# Designing an antibody Fv against a Nocardia recombinase

The target is a resolvase/invertase-type recombinase catalytic domain-containing protein from Nocardia.

Target sequence: MTSVQPLAYGYLRSDLLRDRDPNSVEQRLRTAAATLGYALGTIFYEPLPDSGTLPPAFVELVHECRRTEAHTVLTLHGHLSGMSVCCKVLEAILGGHTGATIQEIEPDE

Starting Fv, numbered sequentially along each chain: VH: QITLKESGPTLVKPTQTLTLTCTFSGFKLDDSVIIFSWIRQPPGKALEWLASIYGSDDKYYNPSLKSRLTVTKDTSKNQVVLTMTNMDPVDTATYYCARIYRSEYKYWGQGTLVTVSS VL: DIQMTQSPSSLSTSVGDRVTITCRASQDRIGFWAWYQQKPGKAPKLLIYDDPKLQSGVASRFSGSGSGTDFTFTISSLQPEDVATYFCQQDDLVKLTFGQGTKLEIK

Structure prediction before any mutation:
Amino acid sequence: MTSVQPLAYGYLRSDLLRDRDPNSVEQRLRTAAATLGYALGTIFYEPLPDSGTLPPAFVELVHECRRTEAHTVLTLHGHLSGMSVCCKVLEAILGGHTGATIQEIEPDE
Amino acid sequence: QITLKESGPTLVKPTQTLTLTCTFSGFKLDDSVIIFSWIRQPPGKALEWLASIYGSDDKYYNPSLKSRLTVTKDTSKNQVVLTMTNMDPVDTATYYCARIYRSEYKYWGQGTLVTVSS
Amino acid sequence: DIQMTQSPSSLSTSVGDRVTITCRASQDRIGFWAWYQQKPGKAPKLLIYDDPKLQSGVASRFSGSGSGTDFTFTISSLQPEDVATYFCQQDDLVKLTFGQGTKLEIK
Repeated sequence: MTSVQPLAYGYLRSDLLRDRDPNSVEQRLRTAAATLGYALGTIFYEPLPDSGTLPPAFVELVHECRRTEAHTVLTLHGHLSGMSVCCKVLEAILGGHTGATIQEIEPDE
Repeated sequence: QITLKESGPTLVKPTQTLTLTCTFSGFKLDDSVIIFSWIRQPPGKALEWLASIYGSDDKYYNPSLKSRLTVTKDTSKNQVVLTMTNMDPVDTATYYCARIYRSEYKYWGQGTLVTVSS
Repeated sequence: DIQMTQSPSSLSTSVGDRVTITCRASQDRIGFWAWYQQKPGKAPKLLIYDDPKLQSGVASRFSGSGSGTDFTFTISSLQPEDVATYFCQQDDLVKLTFGQGTKLEIK
């Protein structure tokens, strides 16, 4: 039987990528997804959100995960932190509405 | 088979604290995909959301009632508990526990009428 | 917070007629929306969710659609067992908001 790799999405803070090659970051996520057995779909890039609101790219990520029934979101260390809504709440919202979990890819080193 | 059942007092005096328990079976509450909600409906009026608790133990409350509400869970007993302080006759309603958000399992308990009167 | 305005508040029509109920949200959708049926003395029953998907076991005469802030629920051909109150629900991924309901009766 042929296996079909399940879909995963990416989530990255744009402001944390200022000094990075976008293609290199995307390739790191794609490689990590493949290692974990996923096909990487859209990477949702978050602009720095205003205080007191859900991050807009995160909201779009929730909708896409619900629509496609994807179970995994990949991100880099620190990319869910430092926003007005704490990362624990964001993880709970994603999990509760979609069943998806967030996996943080460690930096090389 | 998934079931949900509300239990607690049906008559409460003004100023007292209401404690309602929802007992469930057929799913695990510590599964992150589970959102459990308390909703009330005064006789002849619209449904009003009170609180939700996620399997992750994260909790959310109706802002207009937040100071009066506490929701907790006990995974060993398959229970979710709502506490509402300082009851008033306007709080007379049928109280429901529900799993109404996940597309595969949209279940409501039968509801319990709570009357607040002297 | 999202405010939901549902219309009409009541509707009386004949078996076989097409029924249309609308909800208007005070702002664009952040989360998800749904439609419920509630009969007297009973808990609400989910009919329509997400990209107007029918809940399992729900008759195909029920449908929903939405654009921006306007959401529509339709019964293509009213049946006697459809006498109930219908209401919309939407959330902002955390808070739930319900429409005030539409009481549907048969003439």

All structures and outcomes here are computed predictions, untested by experiment.

1. Q: Light-chain R29, in CDR-L1, rests against H63 on a target helix. Is the interaction likely to be reinforced by R29H? A: No, it is predicted to stay much as it is, and the starting design remains the incumbent. H29 makes no lasting contact, while heavy-chain V33 gains a backbone hydrogen bond with target G96 and heavy-chain R102 meets target T98. The lost contact may be minor, or offset by these gains.

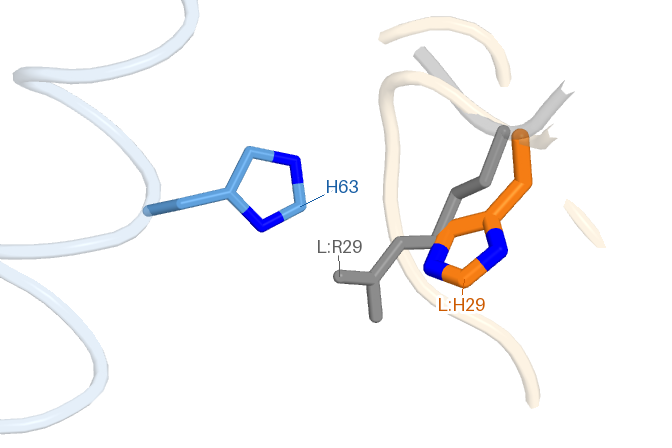
Light-chain R29H beside target H63, with the old side chain gray, the new one orange and the target blue. Dashes in these pictures mark polar contacts in a single prediction; the text follows the consensus of the predictions, so the two can differ.

2. Q: Heavy-chain Y54, in CDR-H2, covers target A92 and G96, while heavy-chain R102, in CDR-H3, grazes target G96 through G99. Should Y54D with R102Q be considered a gain-of-binding variant? A: No, it is predicted to lose binding heavily. The complex cannot be modelled reliably, so the new contacts are unknown. Placing a carboxylate against a nonpolar patch of helix is a plausible cost, but the two substitutions cannot be separated.

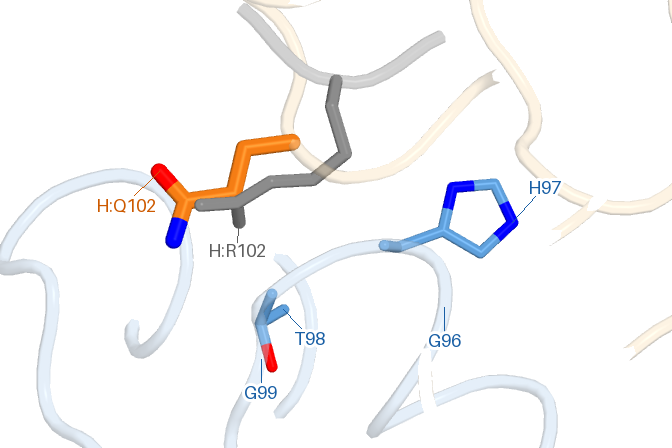
Heavy-chain R102Q, overlaid on the earlier design's pose, near target G96, H97, T98 and G99.

3. Q: Heavy-chain Y60, in CDR-H2, leans on target V89. How would you describe the impact of Y60R on binding? A: Negligible, the prediction suggests, so tyrosine stays. R60 also lies against target V89, perhaps because its hydrocarbon stem can stand in for the ring. Hydrogen bonds shift elsewhere, with target H97, for example, trading the backbone of light-chain L93 for light-chain D91.

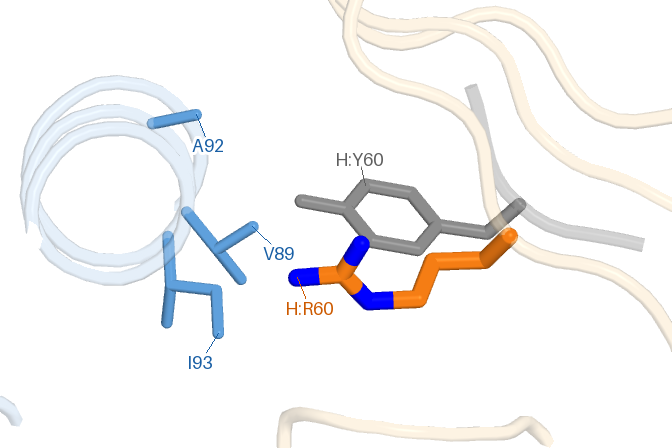
Heavy-chain Y60R with target V89, A92 and I93.

4. Q: Heavy-chain V33, in CDR-H1, touches G99 in a target loop. Is the interaction likely to be reinforced by V33A? A: Yes, it is predicted to be reinforced, and this variant becomes the incumbent. A33 only brushes target G95 and G96, so added contacts do not explain the gain. A smaller side chain may fit more comfortably at the end of the target helix.

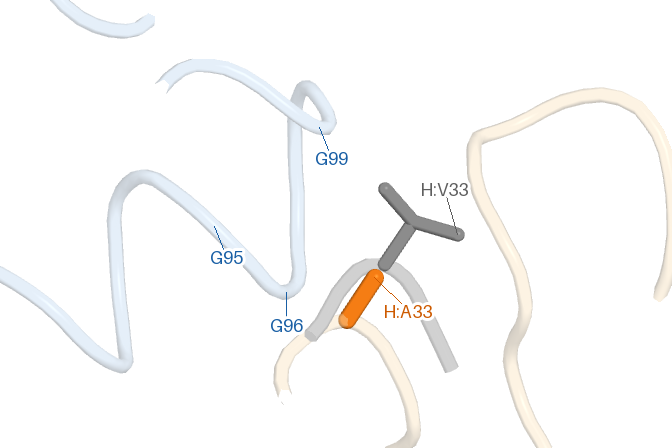
Heavy-chain V33A with target G95, G96 and G99.

5. Q: Heavy-chain S103, in CDR-H3, skims target R66, and light-chain I30, in CDR-L1, hydrogen-bonds through its backbone to target H63. Should S103G with I30K be considered a gain-of-binding variant? A: Yes, it gains predicted binding, and both substitutions are kept. K30 preserves the backbone bond, and G103 lightly touches target R66 and H97. Heavy-chain S32 and Y54 gain hydrogen bonds to target G96 and H97 respectively, although light-chain G31 loses its bond to target H63. Glycine may let the heavy chain settle more snugly, but lysine could also contribute.

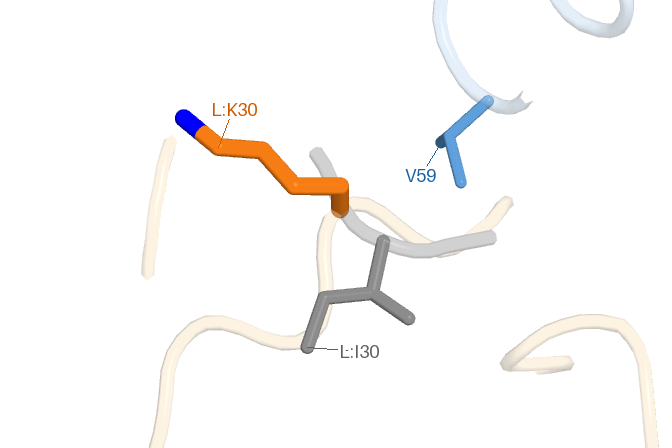
Light-chain I30K beside target V59.

6. Q: Heavy-chain A33 has only glancing contacts. Light-chain F32, in CDR-L1, lies on target V62, H63 and R66, and light-chain L93, in CDR-L3, nestles among target L54, V59, V62, I93 and H97. How would you describe the impact of A33S, F32Q and L93H on binding? A: Strongly negative, by prediction, and the incumbent stands. No dependable binding arrangement emerges. All three substitutions add polarity, and the light-chain pair probably deprives a largely hydrophobic surface of suitable partners.

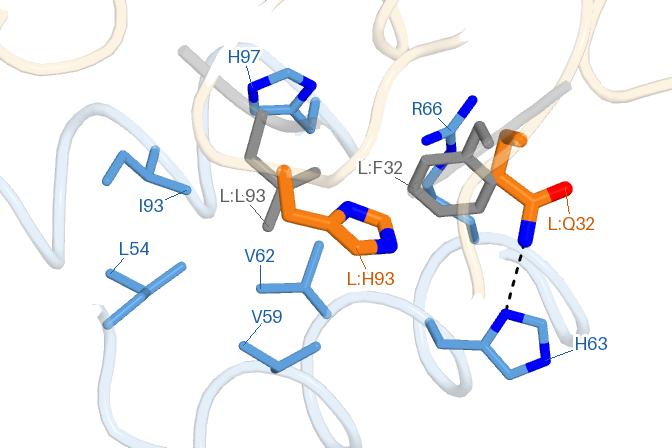
Light-chain L93H and F32Q with target L54, V59, V62, H63, R66, I93 and H97.

7. Q: Heavy-chain R102 now hydrogen-bonds to target R66, H71 and T98. Light-chain G31 (CDR-L1) and D51 (CDR-L2) just reach target H63 and R67 respectively. Is the interaction likely to be reinforced by R102K, G31T and D51A? A: No, it is expected to stay about the same, and none is adopted. K102 lies against target T98 without arginine's hydrogen bonds, T31 stays marginal, and A51 has no stable contact. A new salt bridge between light-chain K30 and target E60 may offset the losses.

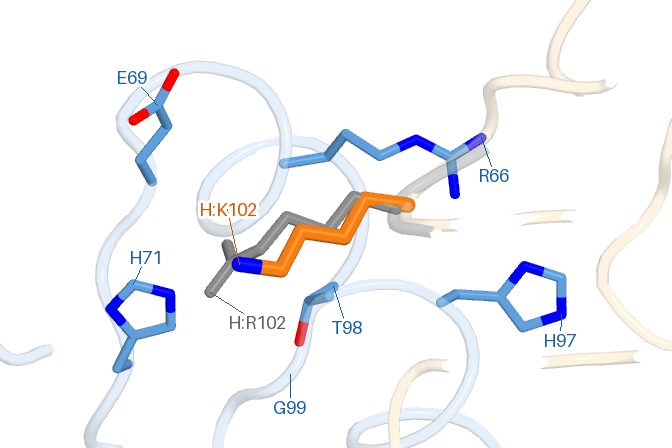
Heavy-chain R102K with target R66, H71 and T98 and their neighbours.

8. Q: Heavy-chain D58, in CDR-H2, sits against target A92, and heavy-chain G103 grazes target R66 and H97. Should D58S with G103A be considered a gain-of-binding variant? A: No, predicted binding falls sharply, and both are dropped. S58 only brushes target V89. A103 presses on target R66, while heavy-chain S32 and R102 lose backbone bonds to target G96 and R66 respectively. Even a methyl group at 103 may disturb the loop, though lost packing at 58 could matter too.

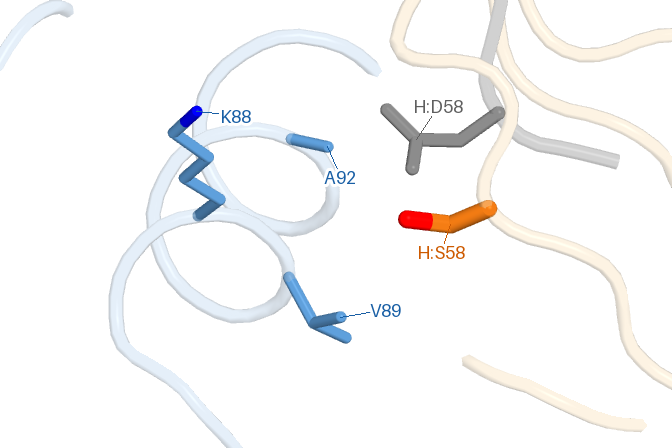
Heavy-chain D58S with target K88, V89 and A92.

9. Q: Heavy-chain Y54 spans target A92, G96 and H97, hydrogen-bonding to the histidine, and heavy-chain D58 also touches target A92. How would you describe the impact of Y54R with D58S on binding? A: Negative, according to the prediction, so the incumbent holds. R54 keeps only the contact with target A92, which S58 hardly reaches. Target H97 also loses its packing with heavy-chain I35. A flexible, charged arginine probably covers this helix less well than a flat ring, although serine may share the blame.

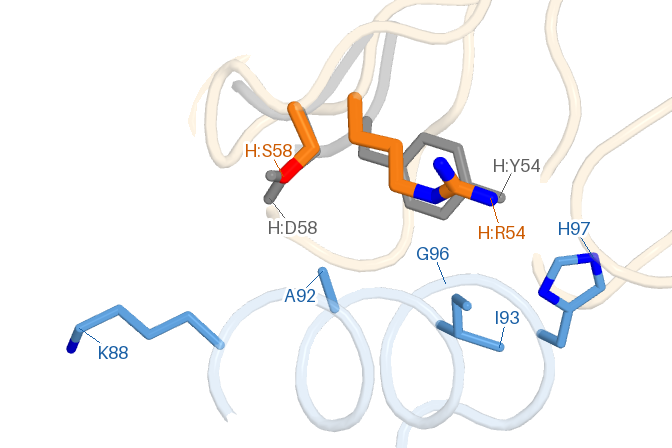
Heavy-chain Y54R and D58S with target K88, A92, I93, G96 and H97.

10. Q: Heavy-chain Y54 hydrogen-bonds to target H97, heavy-chain R102 engages target R66, H71 and T98, and light-chain F32 covers target V62, H63 and R66. Is the interaction likely to be reinforced by Y54F, R102S and F32Y? A: No, it is predicted to be badly undermined, and the variant is discarded. F54 still lies on the helix but lacks the hydrogen-bonding hydroxyl, and S102 makes only faint contact. Y32 bonds to target H63 but leaves target V62. Several losses probably add up, even though both aromatic swaps look conservative.

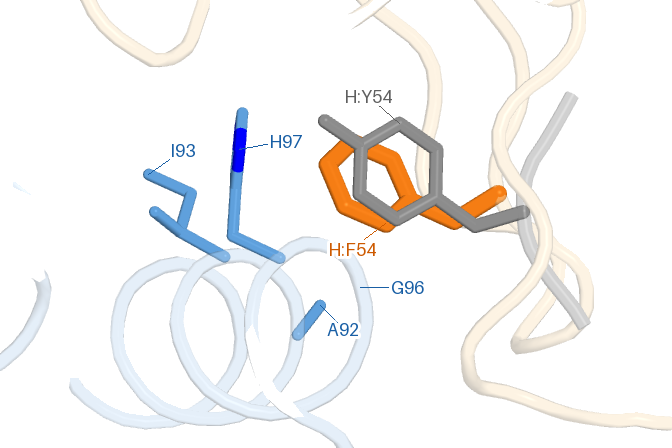
Heavy-chain Y54F with target A92, I93, G96 and H97.

11. Q: Heavy-chain I35, in CDR-H1, abuts target G96 and H97, and light-chain D50, in CDR-L2, forms a salt bridge with target R66. Should I35Y with D50E be considered a gain-of-binding variant? A: No, it loses predicted binding and is set aside. E50 keeps the salt bridge, but Y35 contacts only target G96. Target H97 loses its hydrogen bonds with heavy-chain Y54 and light-chain L93. The bulky ring may disrupt the fit around this histidine, outweighing new CDR-H3 backbone bonds to target G96.

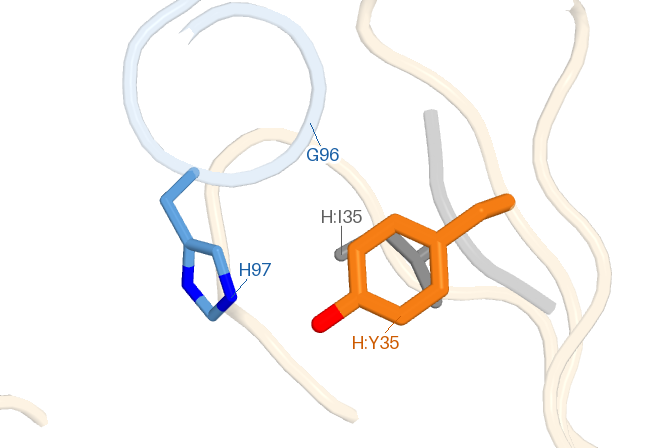
Heavy-chain I35Y with target G96 and H97.

12. Q: Heavy-chain S32, in CDR-H1, shares a backbone hydrogen bond with target G96. Heavy-chain D58 touches target A92, and heavy-chain R102 bonds to target R66, H71 and T98. How would you describe the impact of S32R, D58V and R102K on binding? A: Positive, by prediction, and all three enter the incumbent. R32 keeps the backbone bond, adds one to the backbone of target G99 and reaches target T101. V58 offers target A92 a nonpolar partner, while K102 retains only packing on target T98. Since R102K also appeared in a neutral variant, the other two seem likelier sources of the gain, though neither is tested alone.

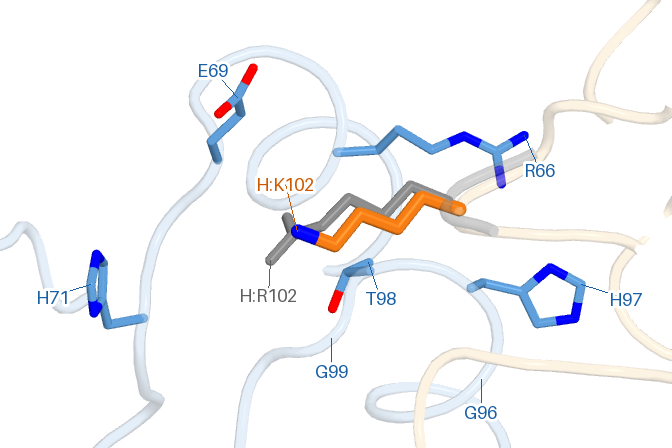
Heavy-chain R102K with target R66, E69, H71 and G96 through G99.

13. Q: Heavy-chain I35 contacts target G96 and H97, light-chain G31 skims target H63, and light-chain V94, in CDR-L3, now rests on target L54. Is the interaction likely to be reinforced by I35N, G31S and V94K? A: No, it is expected to be undermined, so the incumbent stays. S31 and K94 make much the same contacts as their predecessors, but N35 scarcely reaches target G96, and heavy-chain R32 loses its backbone bond there. Lost hydrophobic packing at 35 is a plausible cause, as is a charge placed beside target L54.

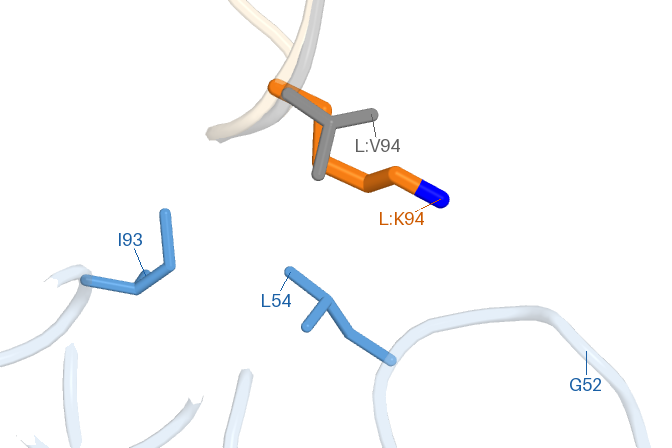
Light-chain V94K with target G52, L54 and I93.

14. Q: Heavy-chain E104 and Y105, in CDR-H3, have no persistent contact with the target. Should E104I with Y105L be considered a gain-of-binding variant? A: Yes, it is predicted to gain binding and becomes the incumbent. I104 merely grazes target R66, and L105 remains out of steady contact. However, heavy-chain K102 gains a backbone bond with target G96 and packing on target G99, and heavy-chain Y54 reaches target I93. The benefit is probably indirect, through a change in the loop's shape.

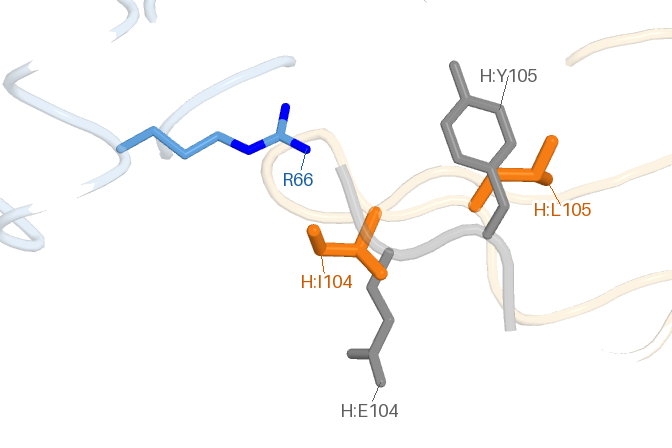
Heavy-chain E104I and Y105L with target R66.

15. Q: Heavy-chain R32 engages target G96, G99 and T101, heavy-chain Y54 covers target A92, I93 and G96 and bonds to target H97, and light-chain K30 bonds through its backbone to target H63. How would you describe the impact of R32S, Y54N and K30G on binding? A: Negative, as modelled, and none is kept. S32 and G30 preserve the bonds made by their own backbones, but arginine's reach to target G99 and T101 is gone, and N54 only brushes target A92. The shorter heavy-chain side chains probably leave too much surface uncovered.

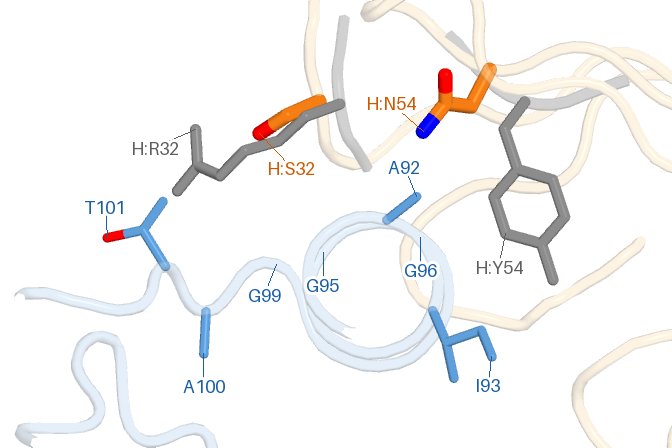
Heavy-chain R32S and Y54N with target A92, I93, G96, G99 and T101.

16. Q: The backbone of heavy-chain G103 now hydrogen-bonds to target R66 and G96, and light-chain V94 touches target L54. Is the interaction likely to be reinforced by G103S with V94I? A: No, it is predicted to be severely undermined, leaving the incumbent in place. I94 still meets target L54. S103 bonds to target R66 but no longer to target G96, and heavy-chain K102 loses its hold on target G96, T98 and G99. Together with variants 5 and 8, this suggests that the loop fits best without a side chain at 103.

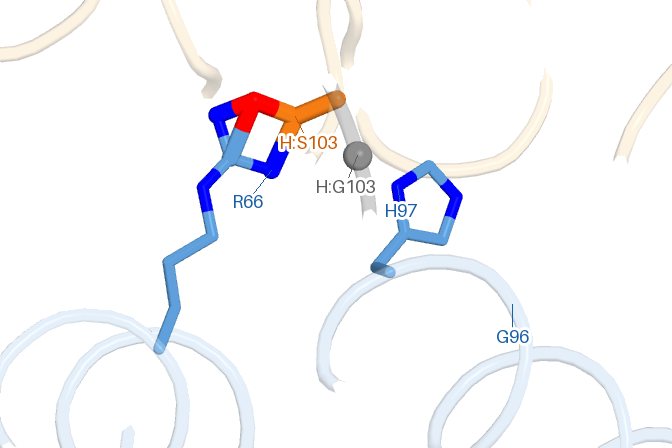
Heavy-chain G103S with target R66, G96 and H97.

The best design overall is variant 14, which carries heavy-chain S32R, V33A, D58V, R102K, S103G, E104I and Y105L, plus light-chain I30K. It is predicted to bind far better than the start, with a confidently modelled interface.

Final sequence: VH: QITLKESGPTLVKPTQTLTLTCTFSGFKLDDRAIIFSWIRQPPGKALEWLASIYGSDVKYYNPSLKSRLTVTKDTSKNQVVLTMTNMDPVDTATYYCARIYKGILKYWGQGTLVTVSS VL: DIQMTQSPSSLSTSVGDRVTITCRASQDRKGFWAWYQQKPGKAPKLLIYDDPKLQSGVASRFSGSGSGTDFTFTISSLQPEDVATYFCQQDDLVKLTFGQGTKLEIK

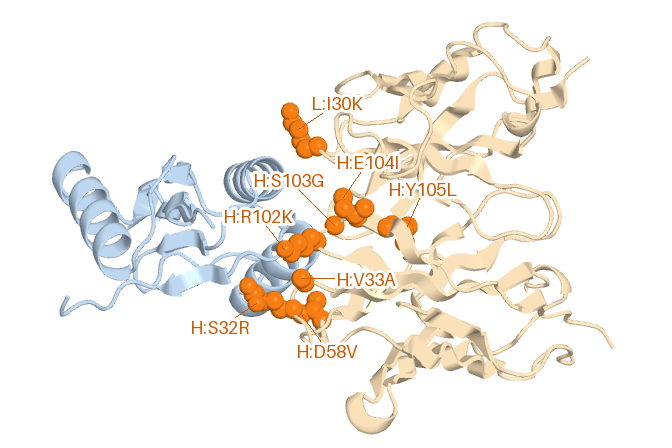
The final complex, with the target pale blue, the binder pale orange and side chains that differ from the start as orange spheres.

The predictions favor a binder that closely surrounds the helix end at target G96 and H97. Heavy-chain positions 32, 102 and 103 all form backbone hydrogen bonds with target G96, and appear to suit a far-reaching arginine, a long basic residue and glycine respectively. The preferred heavy chain also has a small alanine at 33, isoleucine at 35, tyrosine's ring and hydroxyl at 54, and nonpolar residues at 58, 104 and 105.

On the light chain, they favor hydrophobic F32 against target V62, H63 and R66, with L93 and V94 on the patch around target L54. An acidic residue at light-chain 50 pairs with target R66, and the backbone of light-chain K30 holds target H63.

The changes to avoid, by prediction, are adding a side chain at heavy-chain 103, replacing heavy-chain Y54, putting a bulky or polar residue at heavy-chain 35, and making light-chain 32, 93 or 94 more polar. Apart from the alanine at heavy-chain 33, these preferences are inferred from substitutions made in combination.